User: The target is a DUF669 domain-containing protein from Bacillota.

Target sequence: MADIQDRALGWDEEISQESEFILLDEGDYDFKVEQIEKSYFNGSEKMAPCPQAIVHVLVNNKVKLKTNLFLNTKSEWKLSEFFISIGLKQKGEPLRMNWAAAQGKTGRLTISHREWNGEKYNEVKKFLEPEAKASWTGGTF

Starting nanobody, numbered sequentially: EVQLVESGGGLVQAGESLRLSCAASGSISNYLALGWYRQPPGKQREGVAAILGGGRLMYAESVKGRFAISKANAKNTVYLQMNSLRPEDTAVYYCKVIMGPDDYWGQGTQVTVSS

Modelled complex:
Amino acid sequence: MADIQDRALGWDEEISQESEFILLDEGDYDFKVEQIEKSYFNGSEKMAPCPQAIVHVLVNNKVKLKTNLFLNTKSEWKLSEFFISIGLKQKGEPLRMNWAAAQGKTGRLTISHREWNGEKYNEVKKFLEPEAKASWTGGTF
Amino acid sequence: EVQLVESGGGLVQAGESLRLSCAASGSISNYLALGWYRQPPGKQREGVAAILGGGRLMYAESVKGRFAISKANAKNTVYLQMNSLRPEDTAVYYCKVIMGPDDYWGQGTQVTVSS
């Protein structure tokens, strides 16, 4: 969890922080699927042409990001991670993908940083299984 | 195949303007980030301007206030408006996109600014 030390702001206090420019600490966050765009990847040396999902996520209720998922067998495991994260796929069970059903779903993901000219910006690193929380509930209470 | 083609370079005098274009073979909304880099003669390639995740615009300090990056999704094109050009802006300018997992570069376009 990013540090949530808060304070009240004065009514006339100067403010400057904007959601689109917030750099999150690297780590795991809640996210919501805001939009999924269906598109097409024209291919590269490493991956044949294939359909492409552009997934728009709202991370930590603050930061809008996008990430790509490729509908190609080479990256099928990433598709599974995404659908498991949002509760539409169970680990070990096949899924017939339903991208419309993903709209508005929530899950967890990892944020990492990329750099541009020494300046860091947020990147969606990977989607996390719901069980990242479940290990706490191991019933020992 | 991801293809990026830069155009709009040329020879200009200091103080003049140029507009570079980078035409993409596919929808530019597919890219997670996109930007312009340049390689001055005898120097390493350096970042000039970028549109990063969430639409954040970034500029190298040497070009702030003079250059503006933009895009036209309907035309699958990224632009670099270069105003108040200086001889030190002379370089080969490259378009770059981040697709995740890989990054892709254009072939480059030469900009030469004479005093």

Expert: All structures and binding effects here are predicted from computer-generated interfaces, not measured.

User: Say whether M to I at position 58 with D to E at position 103 raises predicted binding.

Expert: It doesn't; it lowers it sharply. In the template, the best design so far, M58 in CDR2 rests against the target's W116 and E119, while D103 in CDR3 forms a salt bridge with its R114. The candidate has no reliable pose. Branching at 58 or a longer acid at 103 could be responsible.

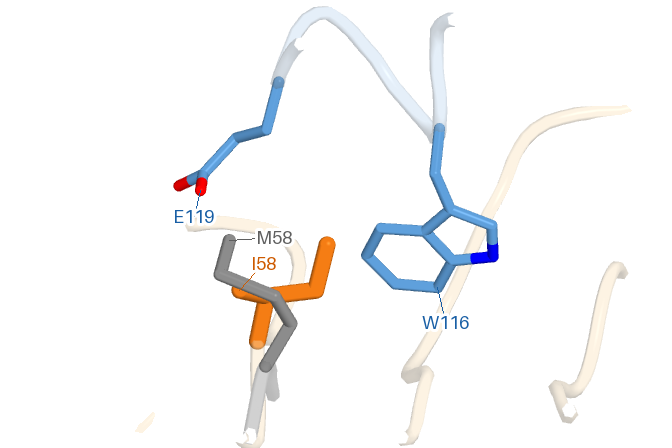
M to I at position 58 near the target's W116 and E119, with the old side chain gray, the new one orange and target residues blue. Dashes in these pictures mark polar contacts in a single prediction; the description keeps to bonds found in a majority of the models.

User: What's the binding outcome of G to L at position 26 with L to T at position 32?

Expert: A large predicted reduction, with no dependable pose. In CDR1, G26 grazes the target's N42, and L32 lies across its K66, T67 and N68. Shorter, polar threonine may cover that stretch poorly, though added bulk at 26 could also matter.

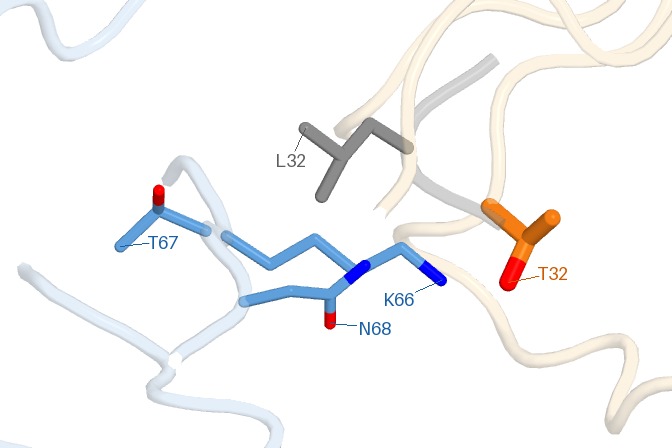
L to T at position 32, overlaid on the earlier pose, beside the target's K66, T67 and N68.

User: If we swap in R to V at position 56 and M to F at position 99, does the binder hold on any differently?

Expert: Yes, it is predicted to lose much of its hold, and its placement is uncertain. R56 leans on the target's F21; M99 nestles against its F41 and F70 and makes a backbone hydrogen bond to N68. Valine may lack the reach, or phenylalanine the flexibility.

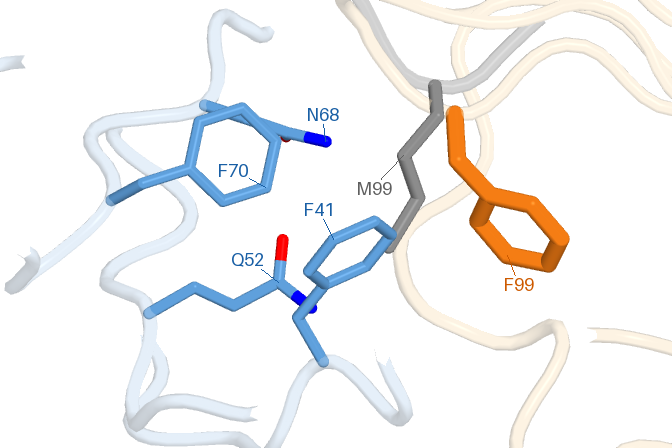
M to F at position 99 among the target's F41, Q52, N68 and F70.

User: Say whether G to L at position 100 with Y to R at position 104 raises binding.

Expert: It doesn't; predicted binding falls steeply, without a trustworthy pose. G100 only brushes the target's F70, while Y104 touches and hydrogen bonds to its S44. Replacing either flexible glycine or the aromatic ring could disturb CDR3.

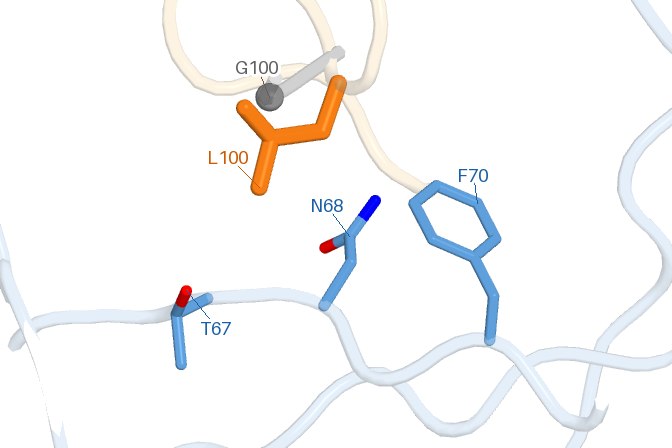
G to L at position 100 near the target's T67, N68 and F70.

User: What's the binding outcome of L to N at position 52?

Expert: A large predicted reduction, and the complex no longer settles convincingly. The binder's L52 sits against the target's Y121. As this is the only mutation, it suggests that a polar amide is a poor substitute for hydrocarbon beside that ring.

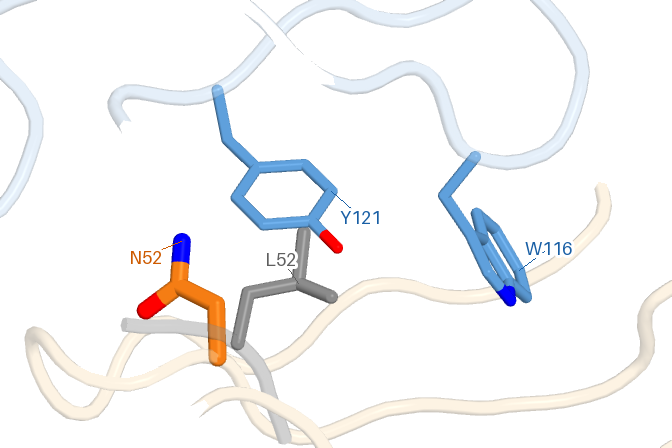
L to N at position 52, overlaid on the earlier pose, near the target's W116 and Y121.

User: With G to F at position 54 and I to L at position 98, does the binder hold on differently?

Expert: Yes, its modelled hold is far weaker, with no clear pose. G54 skims the target's K64, and I98 presses against its R114. A ring may crowd the CDR2 turn, or leucine's shifted branch may fit CDR3 badly.

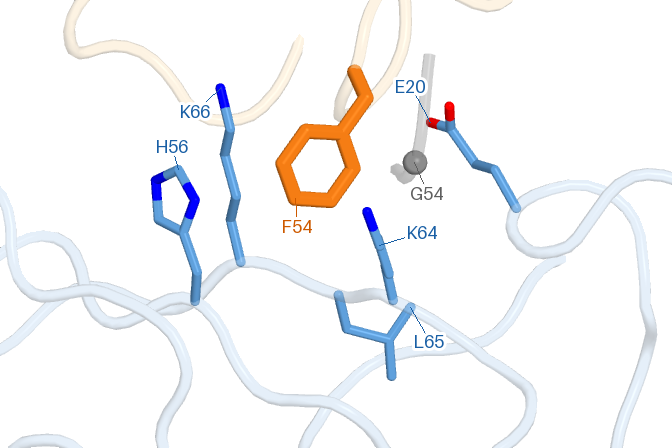
G to F at position 54 near the target's K64, L65 and K66.

User: Say whether S to T at position 29 with D to N at position 103 raises binding.

Expert: It doesn't; it lowers predicted binding greatly and leaves the pose unresolved. S29 bonds to the target's K66 through its backbone, which threonine could also do. Asparagine removes the charge that pairs with the target's R114, a plausible but unisolated cause.

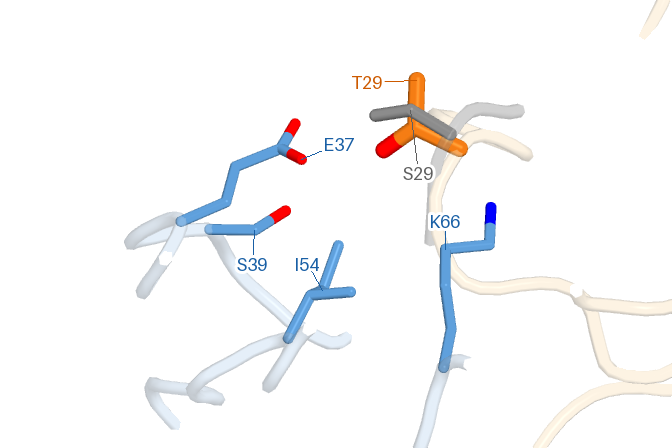
S to T at position 29 near the target's E37, S39, I54 and K66.

User: What's the binding outcome of S to D at position 27 with Y to R at position 104?

Expert: A steep predicted reduction, again without a credible pose. S27 hardly reaches the target's S39, whereas Y104 engages its S44. Both candidates with arginine at 104 fare badly, casting suspicion on it, though each carries another mutation.

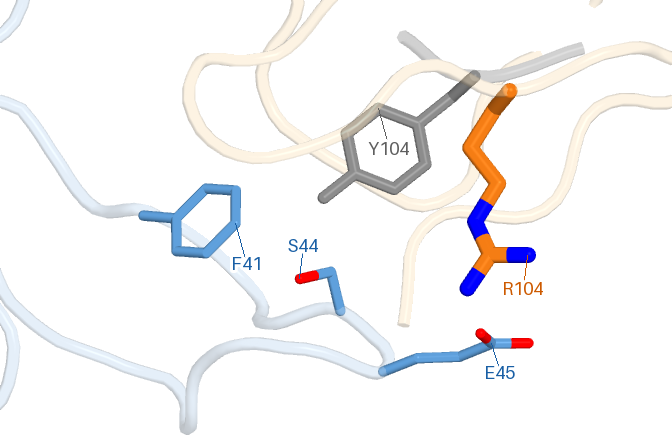
Y to R at position 104 near the target's F41, S44 and E45.

User: If we swap in L to A at position 52 and M to I at position 58, does the hold change?

Expert: Yes, the binder is expected to lose hold badly, and it cannot be placed reliably. Both side chains get shorter, possibly stripping cover from the target's Y121, W116 and E119.

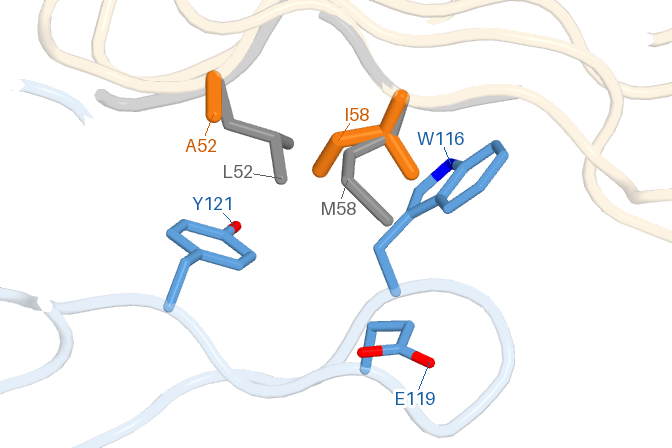
L to A at position 52 and M to I at position 58, overlaid on the earlier pose, by the target's W116, E119 and Y121.

User: Say whether I to T at position 98 with D to T at position 103 raises binding.

Expert: It doesn't; computed binding drops heavily, and no firm pose emerges. Both original residues meet the target's R114, one by packing and one by charge. The threonines offer less hydrocarbon and no charge, which may undermine both contacts.

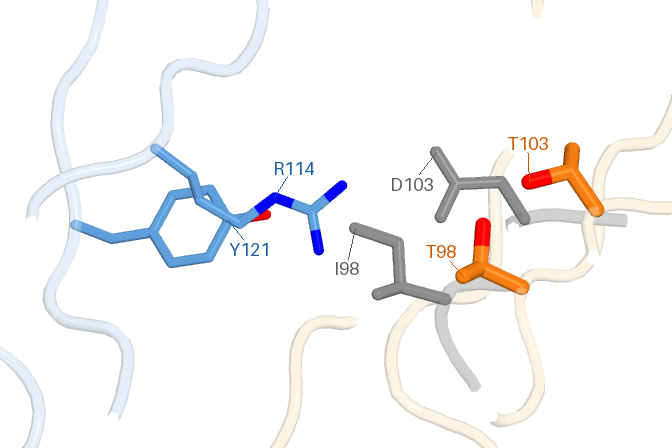
I to T at position 98 and D to T at position 103 near the target's R114 and Y121.

User: What's the binding outcome of S to A at position 27 with L to Q at position 32?

Expert: A large predicted reduction, with the pose in doubt. S27 makes little contact, so I suspect the loss of L32 against the target's K66 to N68. Both polar replacements there accompany big losses, although neither comes alone.

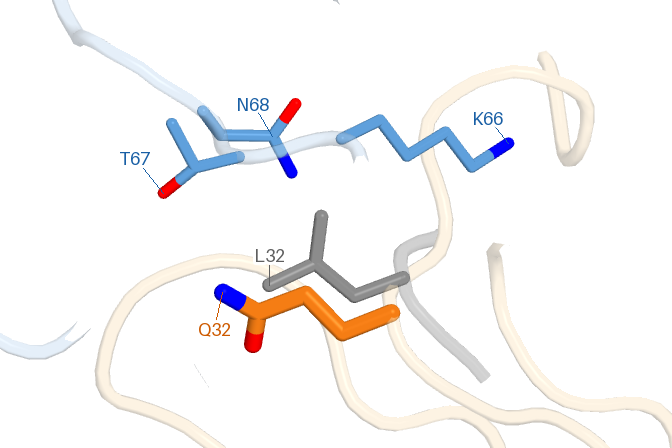
L to Q at position 32, overlaid on the earlier pose, beside the target's K66, T67 and N68.

User: If we swap in L to I at position 52, does the binder hold on any differently?

Expert: Yes, it is predicted to hold on better, and this becomes the template. Isoleucine meets the target's Y121 just as leucine does, so the contacts alone don't explain the gain. Given the results with asparagine and alanine, the site seems to favor a sizeable hydrophobic group, with isoleucine's shape perhaps fitting better.

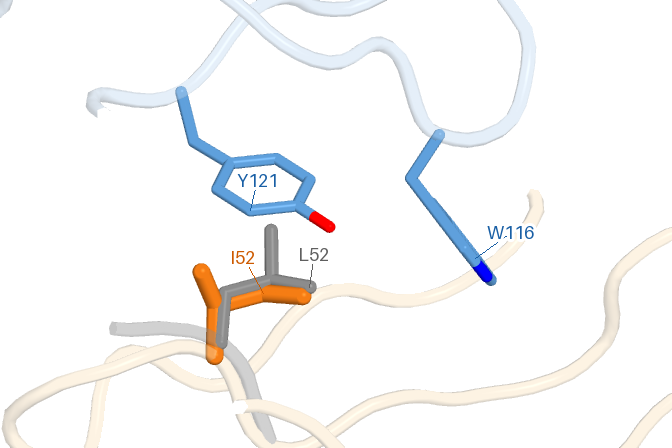
L to I at position 52 near the target's W116 and Y121.

User: Say whether S to L at position 29 raises binding.

Expert: It doesn't; predicted binding is flat, so the template keeps serine. The hydrogen bond to the target's K66 survives, as it uses the binder's backbone rather than the side chain.

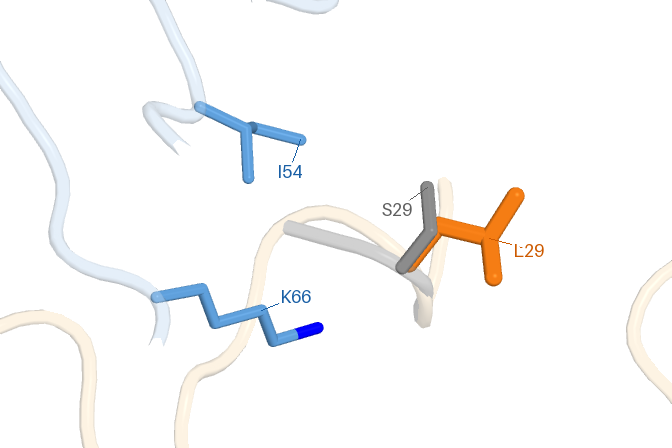
S to L at position 29 near the target's I54 and K66.

User: What's the binding outcome of R to F at position 56 with M to A at position 58?

Expert: A large predicted reduction, with no convincing pose. In the current template, R56 both touches the target's F21 and forms a salt bridge with its E119. Phenylalanine cannot pair with that acid, and alanine probably cannot replace M58 against the target's W116.

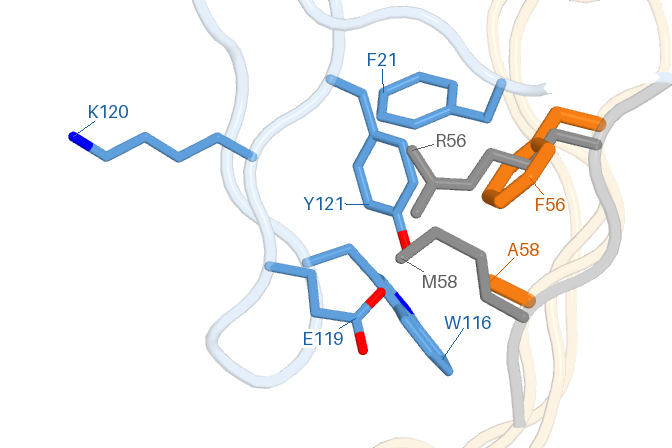
R to F at position 56 and M to A at position 58 near the target's F21, W116 and E119.

User: With S to Q at position 29 and R to H at position 56, does the binder hold on differently?

Expert: Yes, it loses much of its predicted hold. Q29 keeps the backbone bond to the target's K66, and histidine still touches its F21, but the E119 salt bridge disappears. Elsewhere, the binder's L32 loses contact with K66 and T67 and its N30 loses a backbone bond to the target's Q52, while its D102 gains contact with S44. Since position 29 tolerates leucine, losing arginine seems the likelier cause, though that is unproven.

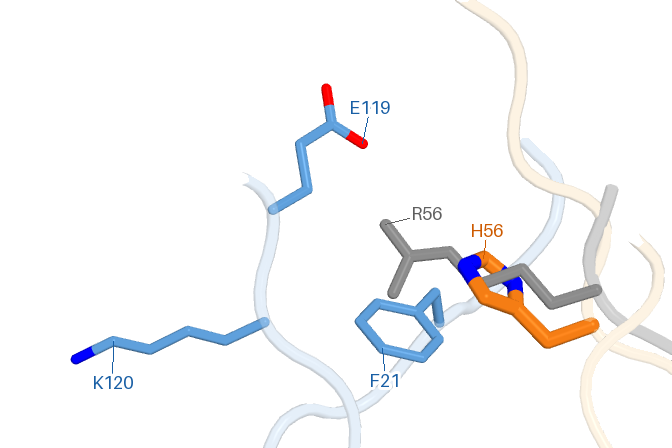
R to H at position 56 near the target's F21, E119 and K120.

User: Say whether N to A at position 30 with I to V at position 98 raises binding.

Expert: It does in the prediction, and both mutations enter the template. The binder's N30 hydrogen bonds to the target's S39, Y40 and Q52. Alanine gives those up, packs against the target's I54 and keeps the backbone bond to N68. V98 still meets the target's R114. Polar bonds may barely repay the cost of shedding water, and valine keeps isoleucine's branching and nonpolar character, but neither mutation can take sole credit.

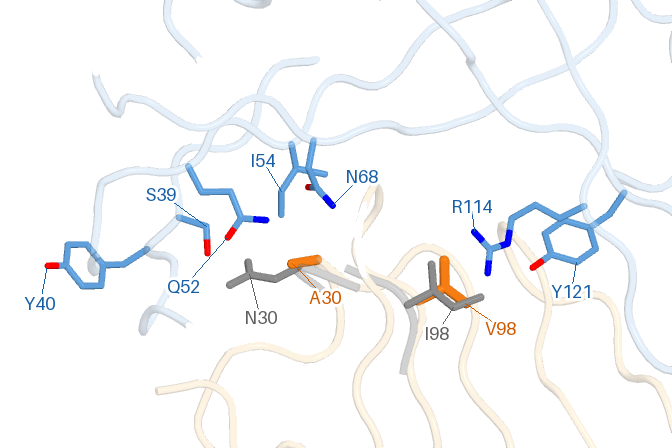
N to A at position 30 and I to V at position 98 near the target's S39, Q52, I54, N68 and R114.

User: What's the binding outcome of A to M at position 30 with G to K at position 54?

Expert: A large predicted reduction. M30 retains the backbone bond to the target's N68 but loses contact with its I54, and the binder's S25 loses its bond to N42. Lysine adds a hydrogen bond to the target's H56, where glycine has no lasting contact. Methionine may be too large, or lysine unwelcome near the target's K64.

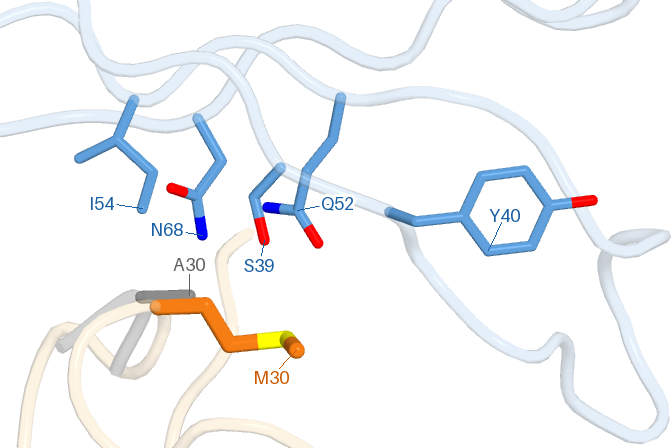
A to M at position 30 near the target's S39, Y40, Q52, I54 and N68.

User: If we swap in G to D at position 26 and G to N at position 54, does the hold change?

Expert: Yes, the binder is predicted to hold on better, and both mutations are kept. Where G26 only grazes the target's N42, aspartate packs against it and hydrogen bonds to its side chain and backbone. N54 merely brushes the target's K64. The binder's L32 regains contact with N68, and the backbone bond to N68 passes from M99 to G100. The new N42 bonds are the likeliest explanation, although the mutations come together.

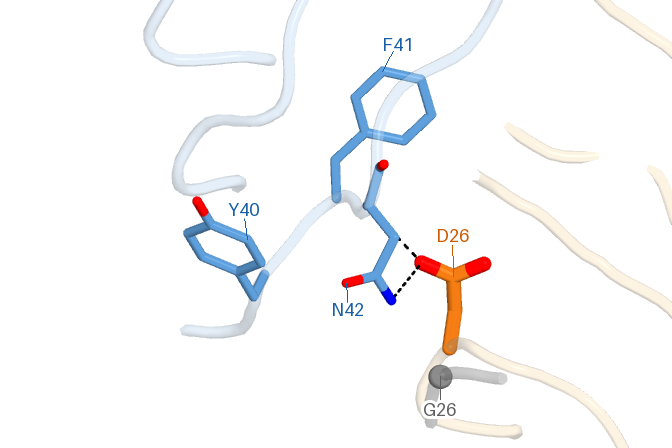
G to D at position 26 near the target's Y40, F41 and N42.

User: Which design is best overall, and what does this target want?

Expert: This last template is best, with a confidently modelled interface and far better predicted binding than the start. It carries D26, A30, I52, N54 and V98.

Final sequence: EVQLVESGGGLVQAGESLRLSCAASDSISAYLALGWYRQPPGKQREGVAAIIGNGRLMYAESVKGRFAISKANAKNTVYLQMNSLRPEDTAVYYCKVVMGPDDYWGQGTQVTVSS

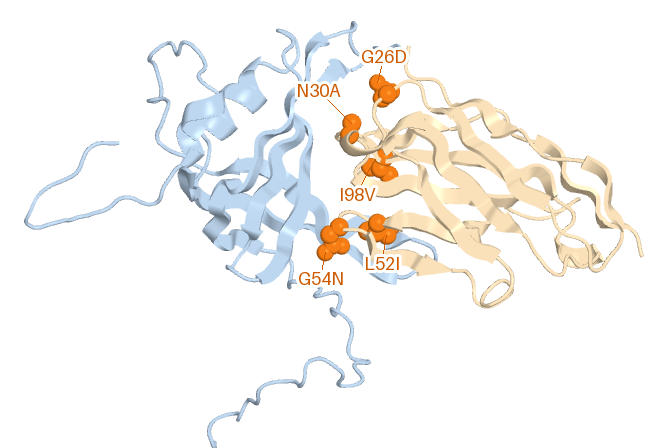
The final complex, with the target pale blue, the binder pale orange and side chains that differ from the start as orange spheres.

The predictions favor hydrophobic binder residues against the target's aromatics: I52 on Y121, M58 on W116, and M99 on F41 and F70. They also favor L32 across the target's K66 to N68, Y104 beside its S44, and compact A30 and V98 against its I54 and R114.

Salt bridges join the binder's R56, D102 and D103 to the target's E119, K46 and R114, respectively. The binder's D26 offers hydrogen bond acceptors to N42, while its framework bonds to N42, G43, W116 and N117. Position 29 tolerates at least leucine.

The clearest thing to avoid is polar asparagine at 52. With less certainty, because the evidence comes from paired mutations, the predictions disfavor polar residues at 32, bulk at 30 or 54, and replacing R56, M58, M99, D103 or Y104.